# Designing a minibinder for a PIN family toxin

The target is a putative toxin-antitoxin system toxin component, PIN family, from unclassified Candidatus Omnitrophota.

Target sequence: MVRVFLDANVYFAGCYSAKGASALLLKLAVRKRLQVVASRLVLREAERNLHAKADRKALRVFHRFLETATPRILRTPSAKTLAAYETIIHPKDVPVLAAAVEAKVDYLVTLDRRHFFAPLVEARIKSPRILAPGDFLQEWLSR

Starting binder: QDKLKAFLDFISSPAFKKVMEFMAEADEKLEAKFFGDDDDDSEDGEDFREAYDEEFDEVFSDFYEELERVIDSM

In silico complex, binder last:
Amino acid sequence: MVRVFLDANVYFAGCYSAKGASALLLKLAVRKRLQVVASRLVLREAERNLHAKADRKALRVFHRFLETATPRILRTPSAKTLAAYETIIHPKDVPVLAAAVEAKVDYLVTLDRRHFFAPLVEARIKSPRILAPGDFLQEWLSR
Amino acid sequence: QDKLKAFLDFISSPAFKKVMEFMAEADEKLEAKFFGDDDDDSEDGEDFREAYDEEFDEVFSDFYEELERVIDSM
């Protein structure tokens, strides 16, 4: 079973619009075609953003996703683990990257192209693979 | 019978690739709108959501339904 860690912006996009690549990814997870791995921090961030920037419909989609896809919830990374990534990626993204690497997921899926797809991250992080939702889906469907 | 072949032909088709490109673009536009670093001069996120739906329906509604069906059969 392919294991994926989703950044908060993927949850937001997938819950906000039913017709994007993030939405299709969430549907695969609900159907148990892949295993979603998450941290409490990323889920709280997604919920906060949906509450602040979207609407109640999107927030209900998010809560139903949690009930049906049942992501595996990780323990919080240690301070030592977090410190290891502070020189690799923008500080706001360190917790997401650290959690995904520590969990040894197959993919980290994110829409934050500015920070997660920077050359330093690519050079230093060999696993997981880091992809945008559309690229992940094309790769997953081609297997 | 030839279900696997039909599925592989579908996901390799230009129409499928076009739909995937629109879906990926929709995500990227949402990211830029709500989480971009620059000032977001877009005044109405609801209009953005509606514009995407209209473009999608004009070009790929039949293929979106087929994509849903294929995923359900996997």

All structures and effects here are computed predictions of the binding interface, not measurements.

## Helix 2 and its neighbours

Q: What does D27L+E31L+D37S do to the starting binder?

A: It is predicted to be deleterious, and the model cannot place the binder reliably. Binder Asp27 originally hydrogen-bonds to target Ala21 and Ser22, Glu31 rests against target Asn9 and Leu111, and Asp37 pairs with target Arg114. Leucine cannot supply those hydrogen bonds, and serine lacks the charge, so several losses could contribute.

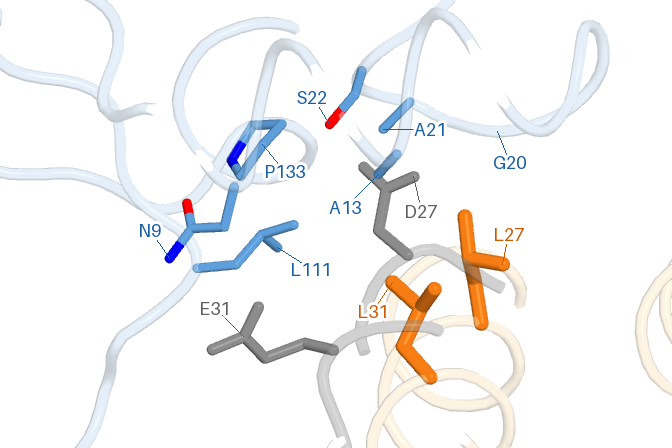
D27L and E31L overlaid on the earlier pose near target Asn9, Ala21, Ser22 and Leu111, with old side chains gray, new ones orange and target residues blue. In every panel, a dashed line is a polar contact in that particular model; the text counts only contacts that most of the models share.

Q: How does I11F+F34M+L67I fare?

A: The predicted effect is negative, with no dependable binding arrangement. In the starting binder, Ile11 touches target Leu141, Leu67 grazes target Leu24, and Phe34 nestles against target Phe12, Tyr16 and Lys53. All three stay hydrophobic, suggesting that shape matters somewhere among them.

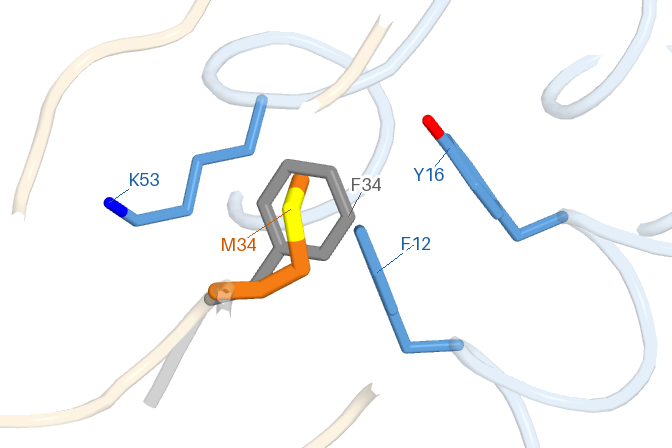
F34M beside target Phe12, Tyr16 and Lys53.

Q: What about F16H+L30F+I71K+D72N?

A: The model rates this design less likely to bind, and its position is uncertain. Binder Phe16 and Ile71 trade hydrophobic contacts with target Leu141 and Leu24 for more polar side chains. Binder Leu30 grows beside target Ala13 and Tyr16, and Asp72 loses the charge that pairs with target Arg31. Any of these could be responsible.

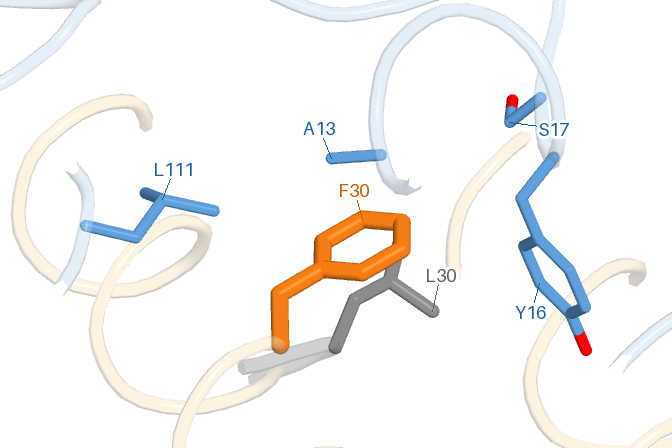
L30F near target Ala13, Tyr16, Ser17 and Leu111.

## Along helices 2 and 3

Q: What happens with F56R?

A: It is predicted to be neutral, so the starting binder remains the best design so far. Arginine lies against target Lys19 as phenylalanine does, and binder Phe48 picks up target Tyr16. An aromatic ring seems dispensable at position 56.

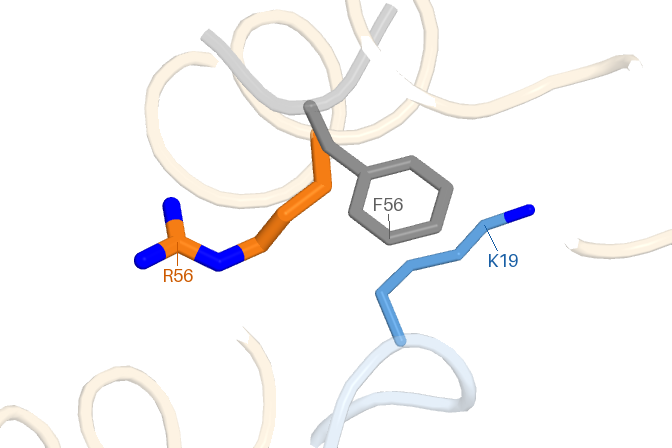
F56R next to target Lys19.

Q: How does M20D+K33I turn out?

A: This pair is predicted to destabilize the complex, leaving no trustworthy placement. Binder Met20 originally leans on target Leu137 and Gln138, while Lys33 has no consistent partner. Putting a short, charged aspartate against leucine is a plausible cost, though the swaps are not separated.

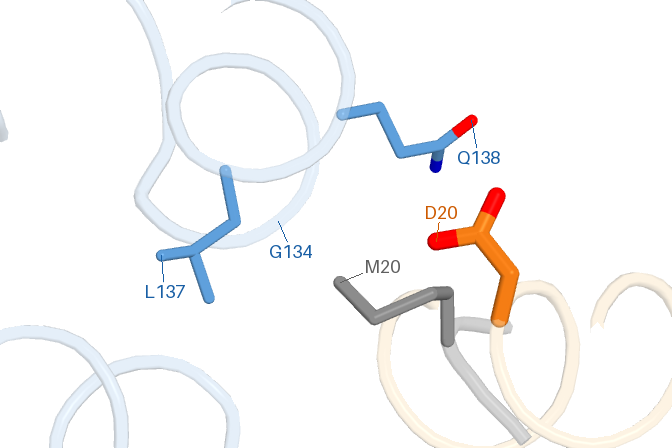
M20D overlaid on the earlier pose near target Gly134, Leu137 and Gln138.

Q: What does E68Q change?

A: Predicted binding is about the same, and the swap is not kept. Binder Glu68 forms a salt bridge with target Lys27, whereas uncharged glutamine only brushes Lys27 and Leu24. That bridge appears to add little, as is common when charges are exposed to water.

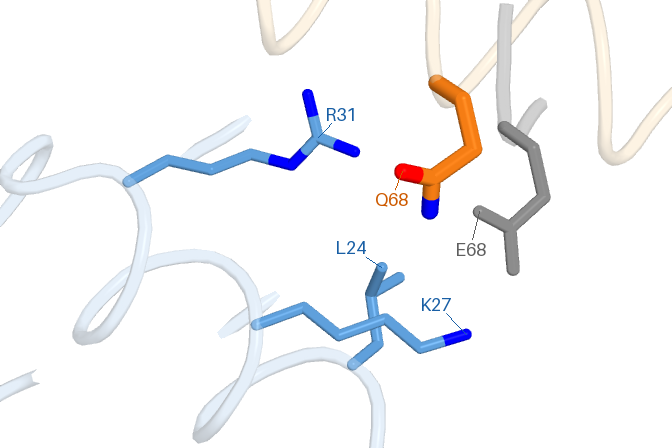
E68Q near target Leu24, Lys27 and Arg31.

Q: What comes of F34R+E46W+Y52H+I71K?

A: The design is predicted to bind more weakly, with no clear docking position. It removes the like-charge pairing of binder Glu46 with target Asp55, but also alters Tyr52 against target Lys19 and puts positive charges where binder Phe34 and Ile71 meet target Phe12 and Leu24. Those charges may suit hydrophobic surfaces poorly.

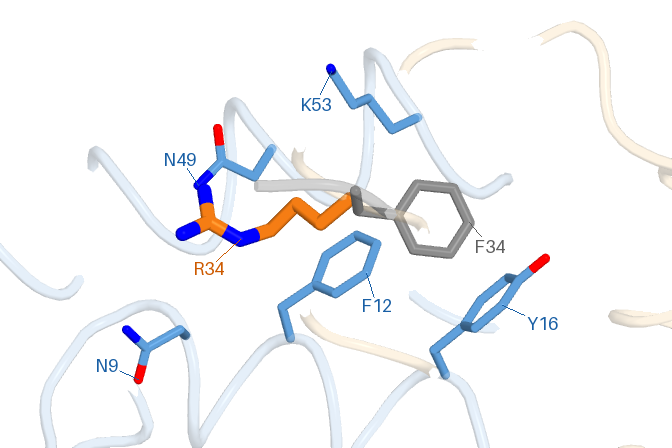
F34R among target Asn9, Phe12, Tyr16, Asn49 and Lys53.

Q: How does A26T+G45Y do?

A: It is predicted to be beneficial and becomes the best design so far. Binder Thr26 reaches target Lys19 and Gly20, where alanine only skims Gly20. Binder Tyr45 lies against target Tyr16, replacing glycine's backbone hydrogen bond, while binder Arg49 lets go of Tyr16. Larger side chains may cover this patch better, though neither swap is tested alone.

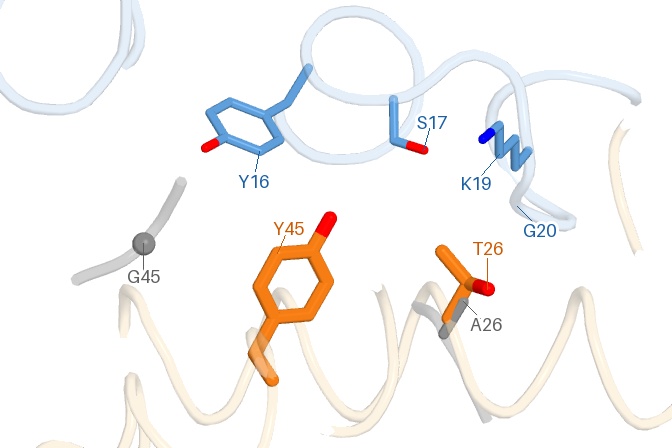
A26T and G45Y beside target Tyr16, Ser17, Lys19 and Gly20.

Q: What does E31N+E54A+E68L add?

A: The predicted effect is neutral, and these swaps are set aside. Binder Asn31 keeps target Leu111 but loses Asn9, and position 54 stays off the interface. Binder Leu68 gives up glutamate's salt bridge, by now with target Arg31, for a light touch on Leu24 and Lys27. These glutamates look replaceable, unless opposing effects cancel.

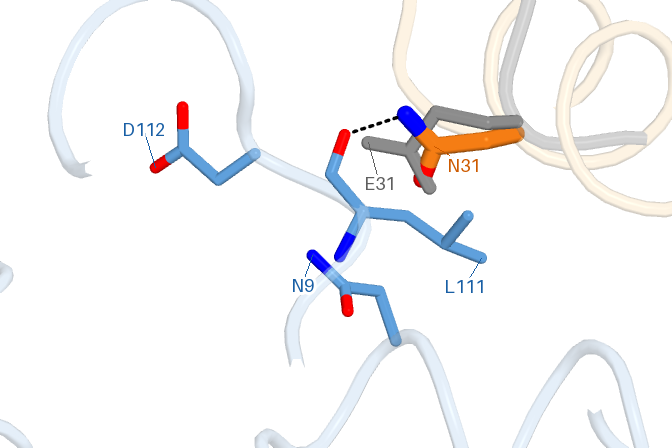
E31N near target Asn9, Leu111 and Asp112.

## Helix 1 and the middle of helix 2

Q: What is the effect of L4H?

A: The binder is predicted to bind more tightly, and His4 joins the best design so far. Neither leucine nor histidine touches the target consistently here, so the contacts do not explain the gain.

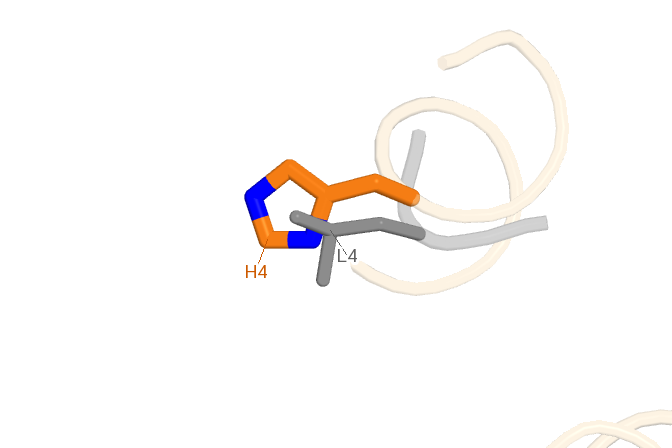
L4H, with no target residue close enough to draw.

Q: And A24L?

A: It is predicted to be deleterious. Binder Ala24 only grazes target Ala21 and Gly134, and leucine adds just a faint contact with target Asp135. Extra hydrophobic bulk near an acid may be unwelcome, but the contacts offer little explanation.

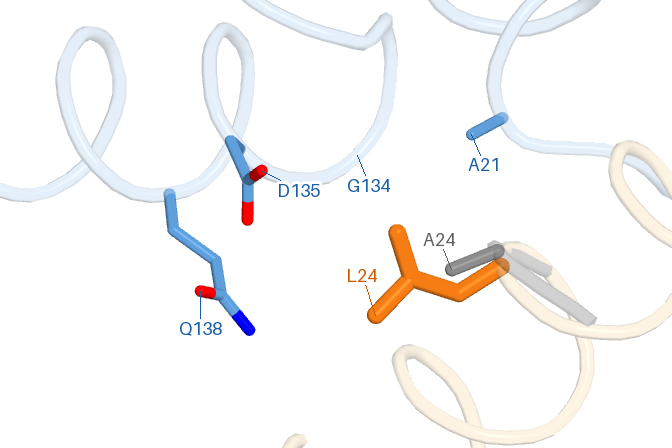
A24L near target Ala21, Gly134, Asp135 and Gln138.

Q: What follows from M23F?

A: The predicted effect is strongly negative. Binder Met23 fits against target Gly20, Ala21 and Leu24, with a backbone hydrogen bond to Ala21. Phenylalanine gains Leu137 but loses Leu24 and that bond, while binder Thr26 and Asp27 shed contacts with target Gly20 and Ala21. The rigid ring probably dislodges the helix where flexible methionine fits.

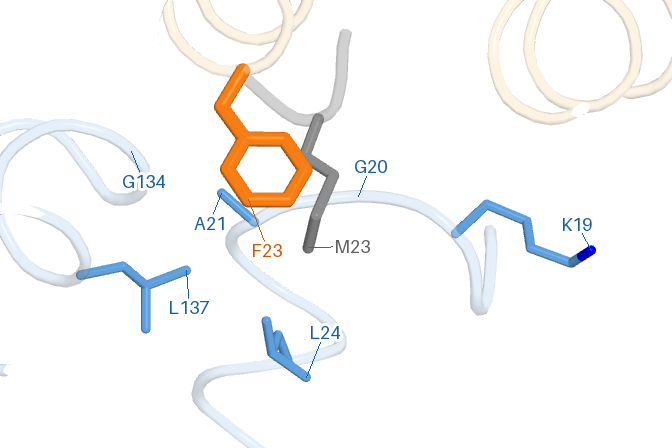
M23F among target Gly20, Ala21, Leu24 and Leu137.

Q: Where does L30Y+F34Y+F56E lead?

A: By the model, this design is far less likely to bind, and it has no reliable placement. Binder Leu30 and Phe34 previously flank target Tyr16, and Phe56 meets target Lys19. The tyrosines might crowd that surface or bury unpaired hydroxyls, but the glutamate's share is unknown.

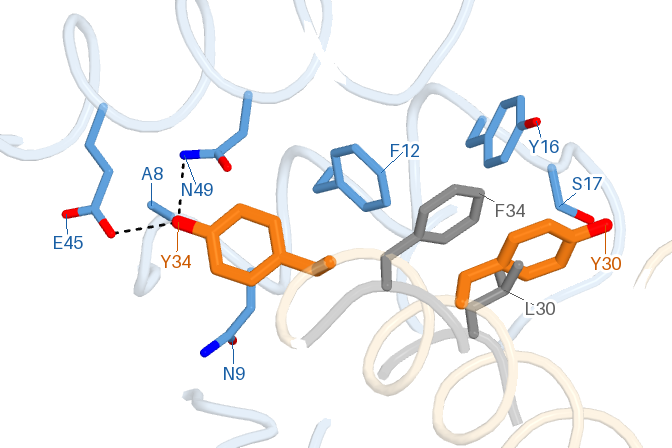
L30Y and F34Y near target Asn9, Phe12, Tyr16 and Asn49.

Q: What about L30E?

A: This swap is predicted to weaken binding. Glutamate keeps target Tyr16 and hydrogen-bonds to Ser17, but loses leucine's contact with Ala13, and binder Glu31 slips off target Asn9. One hydrogen bond apparently cannot repay placing a charge on this hydrophobic patch.

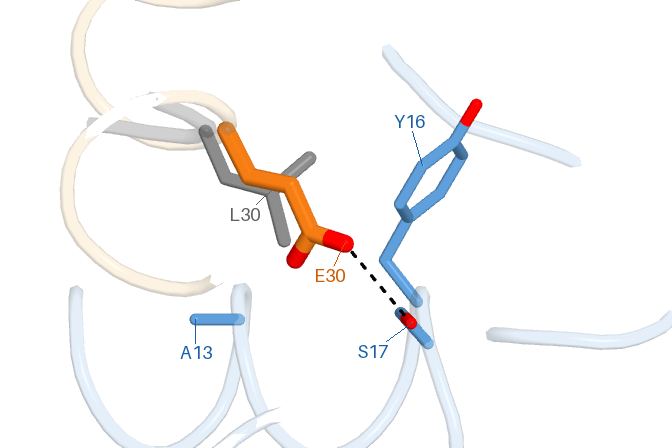
L30E beside target Ala13, Tyr16 and Ser17.

## From the end of helix 2 through helix 3

Q: How does K33I+D37G+S42K compare?

A: It is predicted to stabilize the complex and becomes the best design so far. Binder Ile33 settles against target Phe12 and Tyr16, where lysine hardly reaches Tyr16. Binder Lys42 adds a hydrogen bond to the backbone of target Lys53, while Gly37 gives up the salt bridge with target Arg114. Binder Phe34 gains target Ala8 and loses its packing against Tyr16 and Lys53. Credit cannot be divided, but Ile33's presence here points to Asp20 as the likelier problem in M20D+K33I.

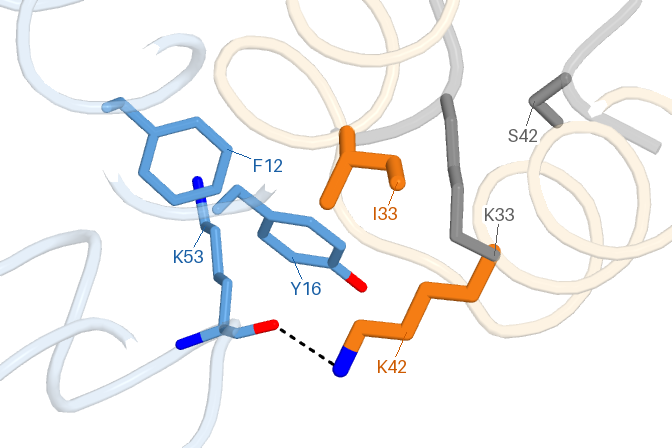
K33I and S42K near target Phe12, Tyr16 and Lys53.

Q: What does S61D do?

A: Predicted binding hardly changes, and Ser61 stays. Binder Asp61 forms a new salt bridge with target Lys19, but binder Asp53 loses its own. The lysine seems simply to exchange partners.

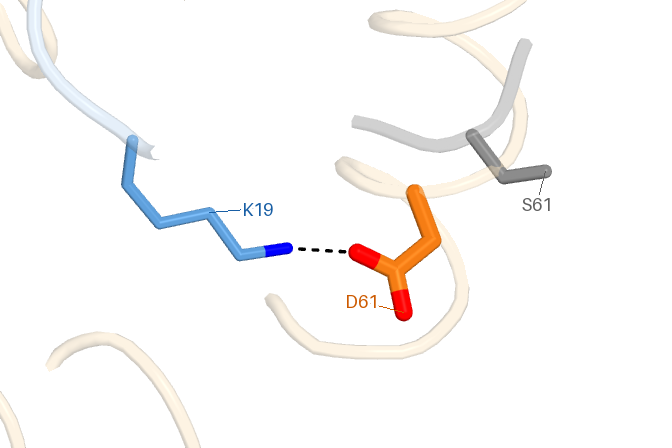
S61D next to target Lys19.

Q: How does D2A+G36S+E68L+I71F perform?

A: The predicted effect is positive, and all four swaps are carried forward. Binder Phe71 keeps target Leu28 and Trp140, leaves Arg33, and adds Leu137 and Leu141. Binder Leu68 trades the bridge to target Arg31 for firmer contact with Leu24 and Lys27. Binder Ala2 and Ser36 have no steady partners. Fuller hydrophobic coverage is a plausible reason, though no swap is isolated and E68L also appeared in a neutral design.

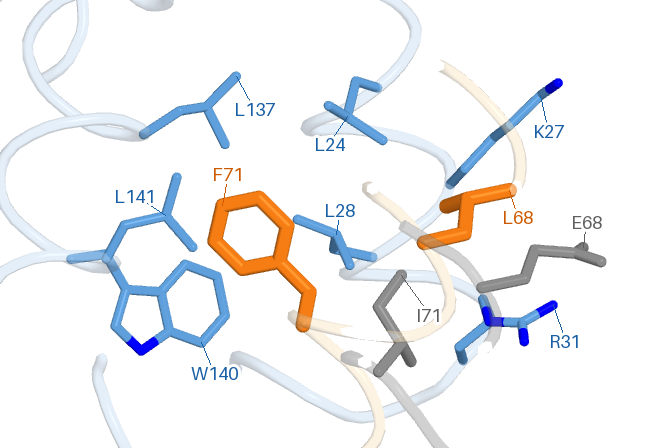
E68L and I71F among target Leu24, Lys27, Leu28, Leu137, Trp140 and Leu141.

## What this target wants from a binder

The best design overall carries D2A+L4H+A26T+K33I+G36S+D37G+S42K+G45Y+E68L+I71F. It has a confidently modelled interface and is predicted to bind far more tightly than the starting binder.

Final binder: QAKHKAFLDFISSPAFKKVMEFMAETDEKLEAIFFSGDDDDKEDYEDFREAYDEEFDEVFSDFYEELLRVFDSM

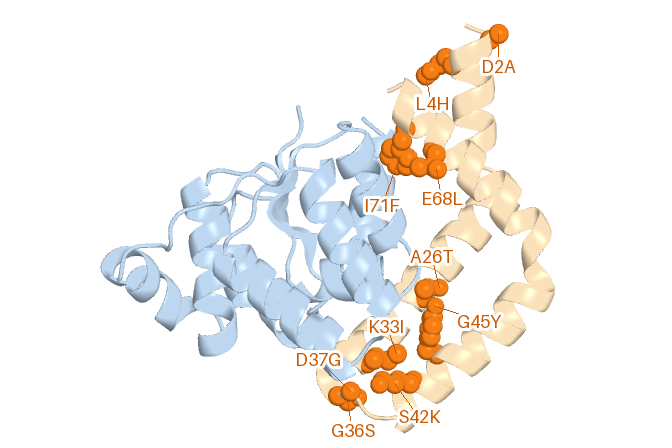
The final complex, with the target pale blue, the binder pale orange and side chains that differ from the start as orange spheres.

The predictions favor two hydrophobic patches. Binder Leu30, Ile33, Phe34 and Tyr45 cover the target surface around Phe12, Ala13 and Tyr16. Binder Phe7, Ile11, Phe16, Tyr64, Leu67, Leu68, Phe71 and Met74 cover the surface formed by target Leu24, Leu28, Leu137, Trp140 and Leu141.

Between them, the model favors flexible methionine at binder position 23, small alanine at 24, and Asp27 hydrogen-bonded to target Ala21 and Ser22. Single swaps argue against a ring at 23, leucine at 24 and an acid at 30. Combined swaps suggest, less firmly, keeping Met20, Asp27 and Phe34, and avoiding aromatic rings at 30 and lysine at 71. Salt bridges from binder positions 37, 61 and 68 appear optional, so the predictions put well-fitted hydrophobic contact ahead of extra charge pairs.